# Mutating an antibody Fv against RatA

The starting design was an antibody Fv modelled against the ribosome association toxin RatA of Rickettsia prowazekii. It sat across a helical stretch of the target and the neighboring strands and loops.

Target sequence: MLSFQHTKILPYKPKKLFDLVWDIKSYPQFLPWCAAARIISENNQEVISELVIQLKGLSEKYNSRVINTITDNGIYLIDTVAISGPFEYLKSTWQFIPHSTGTELKFFINFKMTSVILDKLIGSYFTIATEKMILAFEKRAKEVIK

Starting design: VH: QVQLQESGPGLVKPSETLSLTCTVSGFSVSEASWHWVRQAPGKGLEWLGVIFDDLDTKYNTPFTSRLTISVDTSKNQFSLKLSSVTAADTAVYYCARGLIIPLDHWGQGTLVTVSS VL: EIVLTQSPDFQSVTPKEKVTITCRASQSIRKYLHWYQQKPDQSPKLLIKHVSTLHSGIPSRFSGSGSGTDFTLTINSLEAEDAATYYCQQYHNFPLTFGQGTKLEIK

Here is the predicted structure of the unmutated complex.
Amino acid sequence: MLSFQHTKILPYKPKKLFDLVWDIKSYPQFLPWCAAARIISENNQEVISELVIQLKGLSEKYNSRVINTITDNGIYLIDTVAISGPFEYLKSTWQFIPHSTGTELKFFINFKMTSVILDKLIGSYFTIATEKMILAFEKRAKEVIK
Amino acid sequence: QVQLQESGPGLVKPSETLSLTCTVSGFSVSEASWHWVRQAPGKGLEWLGVIFDDLDTKYNTPFTSRLTISVDTSKNQFSLKLSSVTAADTAVYYCARGLIIPLDHWGQGTLVTVSS
Amino acid sequence: EIVLTQSPDFQSVTPKEKVTITCRASQSIRKYLHWYQQKPDQSPKLLIKHVSTLHSGIPSRFSGSGSGTDFTLTINSLEAEDAATYYCQQYHNFPLTFGQGTKLEIK
């Protein structure tokens, strides 16, 4: 089982960061581990997507269910679970919390691979890959958010 | 370019401890998992164990009481010790790297003979 | 422990022929299988990763297929340098295990 948490204050409004992360079909344009993204179905609150992941010689695809929630106090949430692929389970959460200087971004991911060996071995790269993902979203935000 | 090189005595007496070192160049020993595999003359490959980047270890069942794998980060090396050896432990010993893909780079191998 | 059984143990082959090697797992390993090539007096070399993905520098005449318990390595047009012993290896669960090997020799 592998988990990662990250918190950072970013100088953009919560909705702007939410829209960036919600735009799953654009992920291959800027995420280094994402080779392809395909929308299977979507509505305003739910996306079923297929992602092709490439990391250190491993290439896998998986389907995910992605749900957004907007709380009464203005927090945007994006929750993801894997519904097919190489995961025994994968859960993640993005939180975009209003802050006086922009947004407090919180990210959480927890997963386990169906291969016991791969699950243990991927740990040497998991933190680095996740940190690179966060930096890629920050770079993308700087490029596309006004 | 990652390179792995095994070193150690080629002859070990029965009941003694077989000790080998793998020297890693072109890659940090602290950033991967490291495996030992052996091959008896004329036989197939046998996985012995692994040390992970968090220094946890996993050994193949027959070796759990005799095998120790360790890392020396200051020398960029990892090591194997196999205690109480017999003639059945005569083999070519390989070190190998495990990233997400296990056993993606191998050393050249070193023959260890267990003989009186 | 997951046992991998290869077939055949040995095969004498003519250049340009198609060669098929099989690997059978004692329980499902999904697609967590690699193929290695070991030439005489050399260390093993990763050939095919995750059933079907050629490792860098491996010629396109090599291919792999399968899932679950039954896997196949294919050499479409054998070259003389392909004379070697081939091993399948699973990475579904500990311990890591190899097939017993398939030795290919040139006639």

All structures and binding effects here are computed predictions, not experimental findings. The prefixes H: and L: mark the binder's heavy and light chains, each numbered sequentially, and unprefixed residues belong to the target.

H:Ile100 lay against Leu55, Lys56 and Tyr125, and H:Phe52 against Lys120 and Leu121, while H:Asp54 and H:Asp56 formed salt bridges with Lys120. The light chain covered Thr114 through Ile117.

## Round 1

Mutating H:isoleucine 100 to leucine and L:leucine 96 to isoleucine raised predicted binding, and both mutations were kept. H:Leu100 retained the old contacts and added Leu58, Leu118, Leu121 and Ile122, while L:Ile96 stayed against Ile117. Leucine's branching probably fitted this hydrophobic patch better, although neither mutation was tested alone.

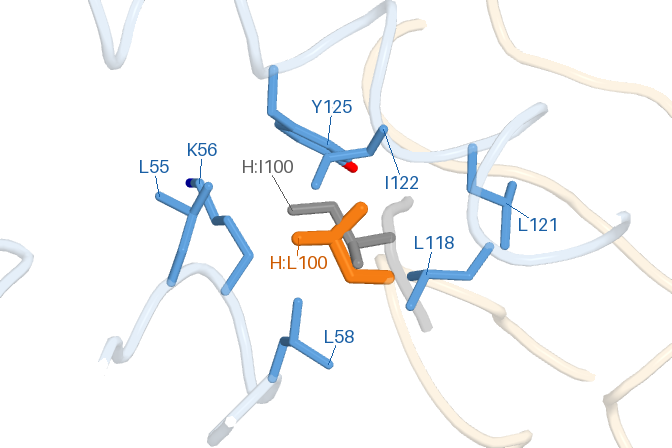
H:isoleucine 100 (gray) to leucine (orange), with target residues including Leu55, Leu58 and Tyr125 in blue. Each close-up shows one of several predicted models, with close polar atoms joined by dashes; only those that persist from model to model count as bonds in the text.

## Round 2

The computed effect of H:serine 33 to leucine with H:phenylalanine 52 to tryptophan was reduced binding, so the round 1 design stood. H:Leu33 gained packing against Leu121 and Tyr125, and H:Trp52 kept the old ring's partners, but H:Asp54 and H:Asp56 each lost an interaction with Lys120. The added bulk may have shifted the fit.

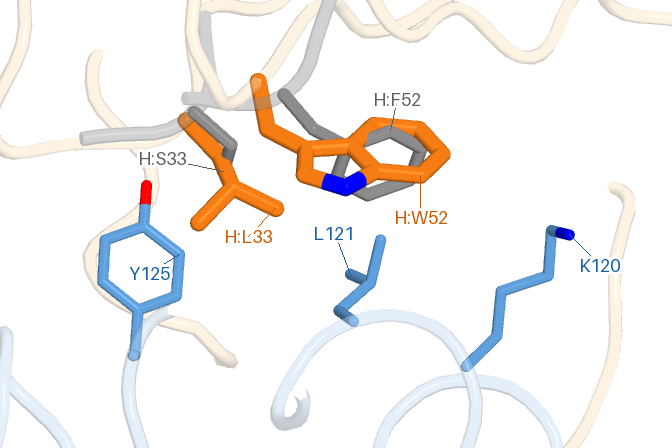
H:phenylalanine 52 to tryptophan and H:serine 33 to leucine near Lys120, Leu121 and Tyr125, with the old binder overlaid on the new pose.

## Round 3

Changing H:leucine 100 to aspartate and L:tyrosine 32 to serine greatly weakened modelled binding, and both were discarded. No reliable pose emerged. Plausibly, aspartate put a charge among hydrophobic side chains, while serine could not replace the ring against Thr114 and Ser115.

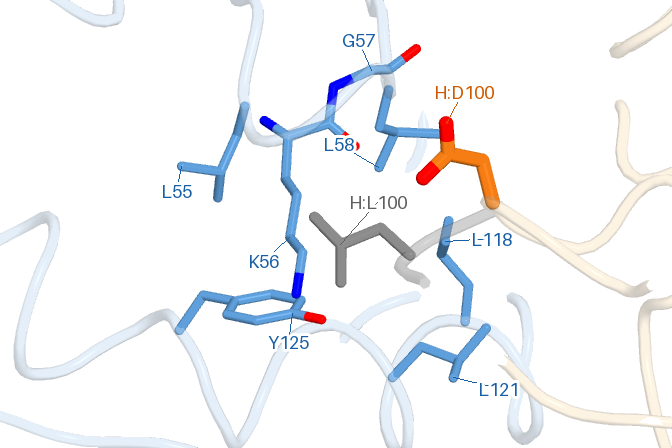
H:leucine 100 to aspartate, with Leu55, Leu58 and Tyr125.

## Round 4

The prediction for H:leucine 100 to methionine with L:lysine 31 to asparagine was a loss, and neither was kept. Methionine missed Leu55 and Leu118, whereas L:31 made no stable contact before or after. The unbranched side chain probably filled the patch less well.

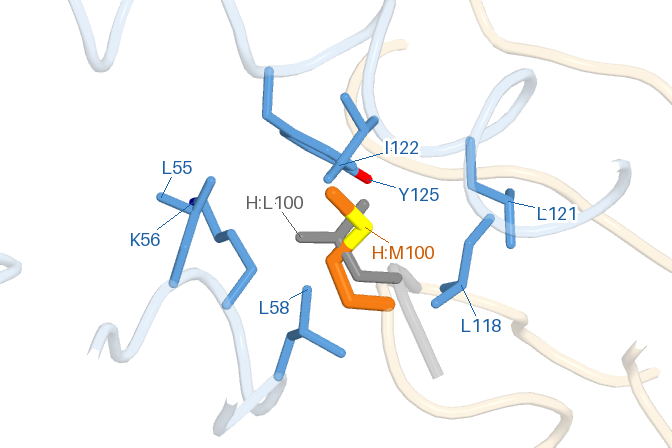
H:leucine 100 to methionine, with Leu55, Leu118 and Tyr125.

## Round 5

H:phenylalanine 52 to leucine with L:arginine 30 to threonine was predicted to be detrimental, and the pair was dropped. H:Leu52 still met Lys120 and Leu121, but L:Thr30 only grazed Thr114, losing arginine's hydrogen bond. Either smaller side chain could have loosened the interface.

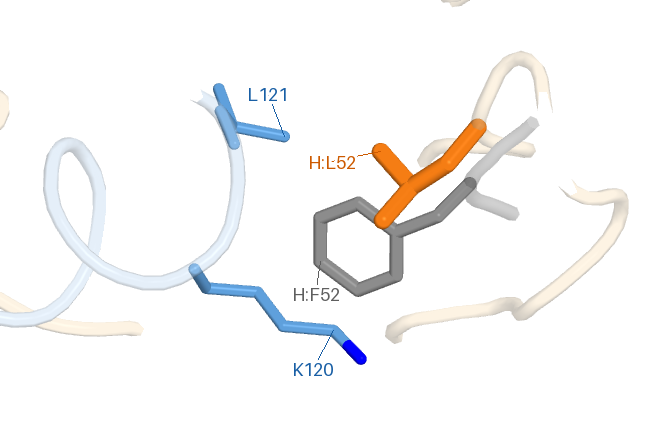
H:phenylalanine 52 to leucine, beside Lys120 and Leu121.

## Round 6

With H:phenylalanine 52 to glutamate and L:phenylalanine 94 to glutamate, predicted binding fell sharply, and both were rejected. The complex could not be modelled with confidence. Between them, the rings had covered Ile117, Lys120 and Leu121, a largely nonpolar surface that presumably suited carboxylates poorly despite the lysine.

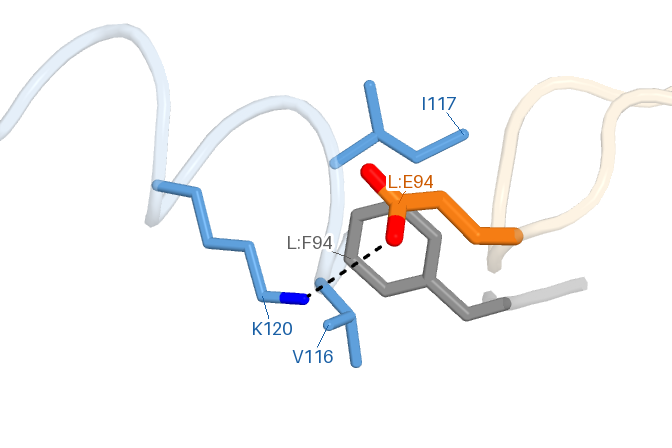
L:phenylalanine 94 to glutamate, with Val116, Ile117 and Lys120.

## Round 7

The modelled effect of H:aspartate 53 to asparagine with H:aspartate 56 to tryptophan was neutral, leaving the best design so far unchanged. H:Trp56 took over hydrogen bonding to Ser124 from H:53 and replaced H:Phe52 against Lys120 and Leu121. This may have offset the loss of the salt bridges to Lys120.

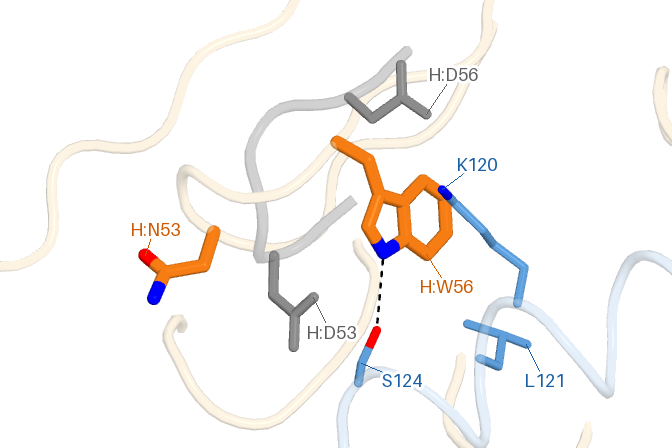
H:aspartate 56 to tryptophan and H:aspartate 53 to asparagine, near Lys120, Leu121 and Ser124.

## Round 8

Combining H:aspartate 54 to arginine, H:aspartate 56 to tryptophan and H:leucine 99 to phenylalanine greatly reduced expected binding, and none was retained. H:Phe99 gained packing against Lys56 and Gly57, but Lys120 lost its salt bridges, H:Asp53 its bond to Ser124, and H:Leu100 its contact with Leu55. Unlike in round 7, tryptophan supplied no replacement hydrogen bond, so the losses may have accumulated.

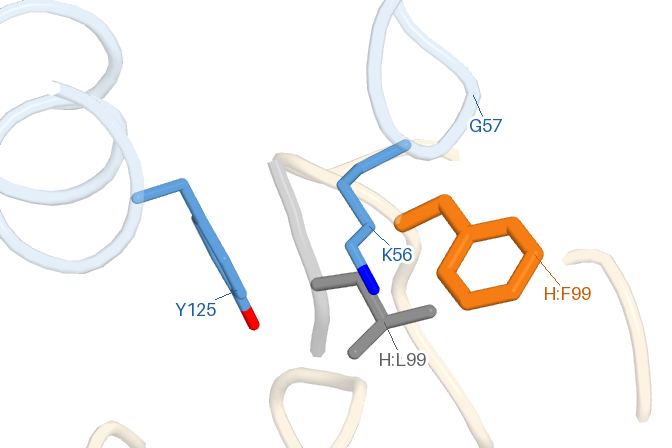
H:leucine 99 to phenylalanine, beside Lys56, Gly57 and Tyr125.

## Round 9

The prediction for L:histidine 92 to leucine with L:asparagine 93 to leucine was essentially no change, so the round 1 design remained. L:92 still hydrogen-bonded to Val116 through the backbone, which needs no particular side chain, and L:93 still rested on that valine.

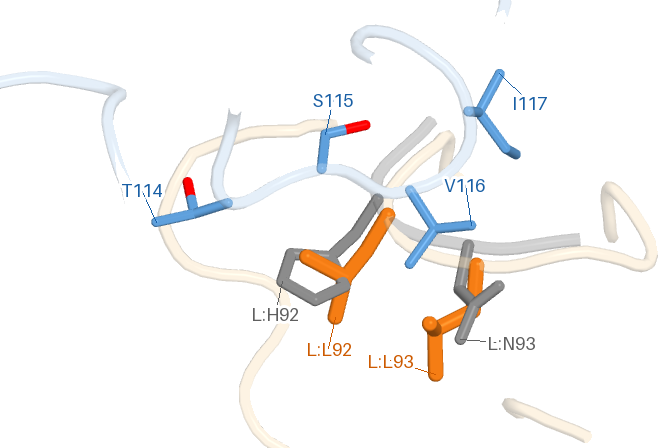
L:histidine 92 to leucine and L:asparagine 93 to leucine, along Thr114 to Ile117.

## Round 10

H:glycine 98 to glutamine, H:leucine 99 to glutamate and H:isoleucine 101 to glycine were together predicted to be beneficial, and all were carried forward. H:Gln98 reached Leu121, and H:Glu99 formed a salt bridge with Lys56, which leucine had only brushed. H:Gly101 traded packing against Gly57 and Leu58 for a backbone hydrogen bond with Lys56, while L:Lys49 bonded to the Gly57 backbone. Glycine may have let the loop settle closer, but no mutation was isolated.

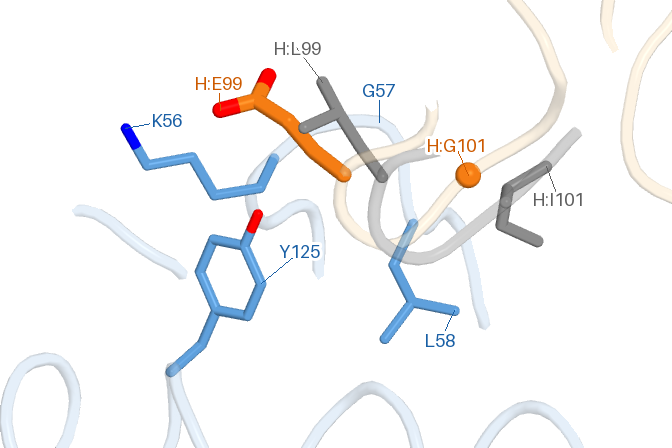
H:leucine 99 to glutamate and H:isoleucine 101 to glycine, near Lys56, Gly57, Leu58 and Tyr125.

## Round 11

With H:glutamate 99 to aspartate and L:arginine 30 to tyrosine, computed binding went down, so the round 10 design stood. The shorter acid lost its salt bridge, and the loop's backbone bonds to Lys56 disappeared. Tyrosine also gave up arginine's hydrogen bonds to Gly85 and Thr114, so either site could have been responsible.

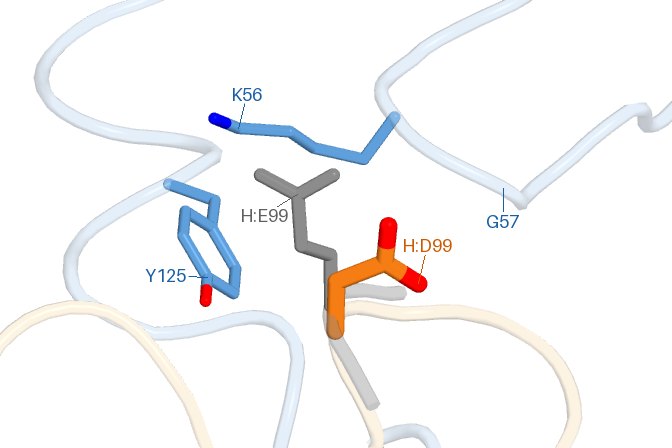
H:glutamate 99 to aspartate, beside Lys56, Gly57 and Tyr125.

## Round 12

The predicted effect of H:aspartate 54 to lysine with L:asparagine 93 to leucine was a slight improvement, giving a new best design so far. H:Lys54 gave up the salt bridge to Lys120 and only skimmed Ser124. L:Leu93 stayed on Val116, while L:His92 gained a backbone bond with Ile117 and L:Phe94 reached Lys120. These light-chain gains may have outweighed the lost bridge.

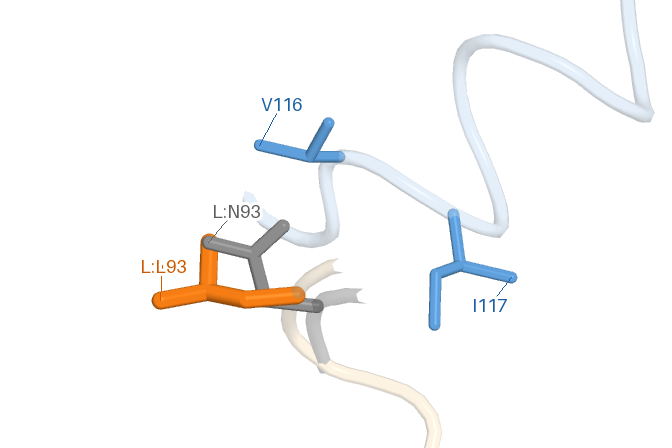
L:asparagine 93 to leucine, beside Val116 and Ile117.

## Round 13

Changing H:glutamate 31 to serine, H:glutamate 99 to leucine and L:leucine 93 to aspartate did essentially nothing to modelled binding, and none was adopted. H:31 kept its backbone bond to Tyr125, H:99 still lay against Lys56 and added Tyr125, and L:93 still met Val116. These positions appeared to tolerate quite different side chains.

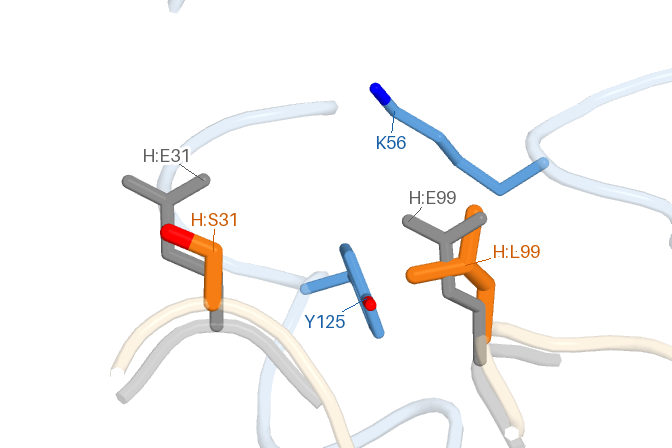
H:glutamate 99 to leucine and H:glutamate 31 to serine, near Lys56 and Tyr125.

## Round 14

The prediction for H:leucine 100 to methionine with L:leucine 93 to asparagine was a loss, and both were set aside. Methionine missed Leu121 this time. L:Asn93 still touched Val116, but the light-chain contacts gained in round 12 vanished, so both mutations may have contributed.

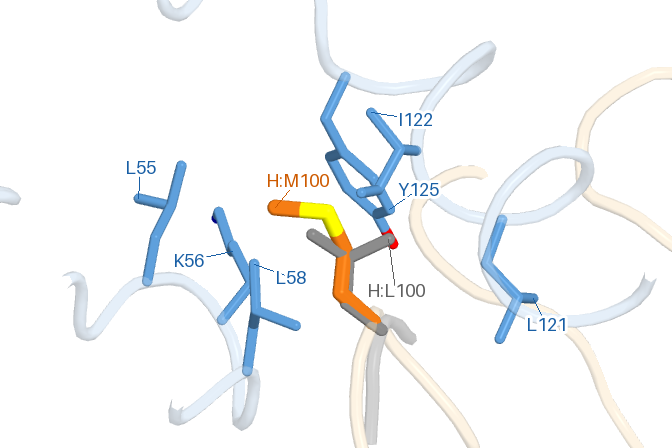
H:leucine 100 to methionine, with Leu55, Leu121 and Tyr125.

## The final design and the target's preferences

The round 12 design was the best overall, with far better predicted binding than the start. It carried the mutations of rounds 1, 10 and 12.

Final design: VH: QVQLQESGPGLVKPSETLSLTCTVSGFSVSEASWHWVRQAPGKGLEWLGVIFDKLDTKYNTPFTSRLTISVDTSKNQFSLKLSSVTAADTAVYYCARQELGPLDHWGQGTLVTVSS VL: EIVLTQSPDFQSVTPKEKVTITCRASQSIRKYLHWYQQKPDQSPKLLIKHVSTLHSGIPSRFSGSGSGTDFTLTINSLEAEDAATYYCQQYHLFPITFGQGTKLEIK

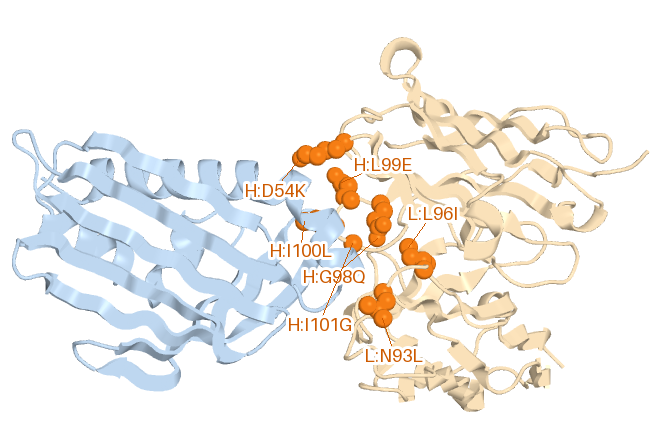
The final complex, with the target pale blue, the binder pale orange and side chains that differ from the start as orange spheres.

Because mutations came in groups, preferences at single positions remain inferences. The predictions favored leucine at H:100, among Leu55, Leu58, Leu121, Ile122 and Tyr125, in a loop with H:Gln98 against Leu121 and H:Gly101 bonded to the Lys56 backbone. They also favored phenylalanines at H:52 and L:94 against the helical stretch, and L:Arg30 and L:Tyr32 hydrogen-bonded to Thr114. H:Asp56 supplied a salt bridge to Lys120, while the one from H:54 seemed dispensable, and H:31, L:92 and L:93 appeared permissive. H:99 accepted glutamate or leucine.

The predictions argued most strongly against variants with acids at the hydrophobic positions H:100, H:52 and L:94, or with bulky replacements at H:54, H:56 and H:99 together. They also disfavored those with methionine at H:100, a larger or smaller residue at H:52, or a replacement for L:Arg30.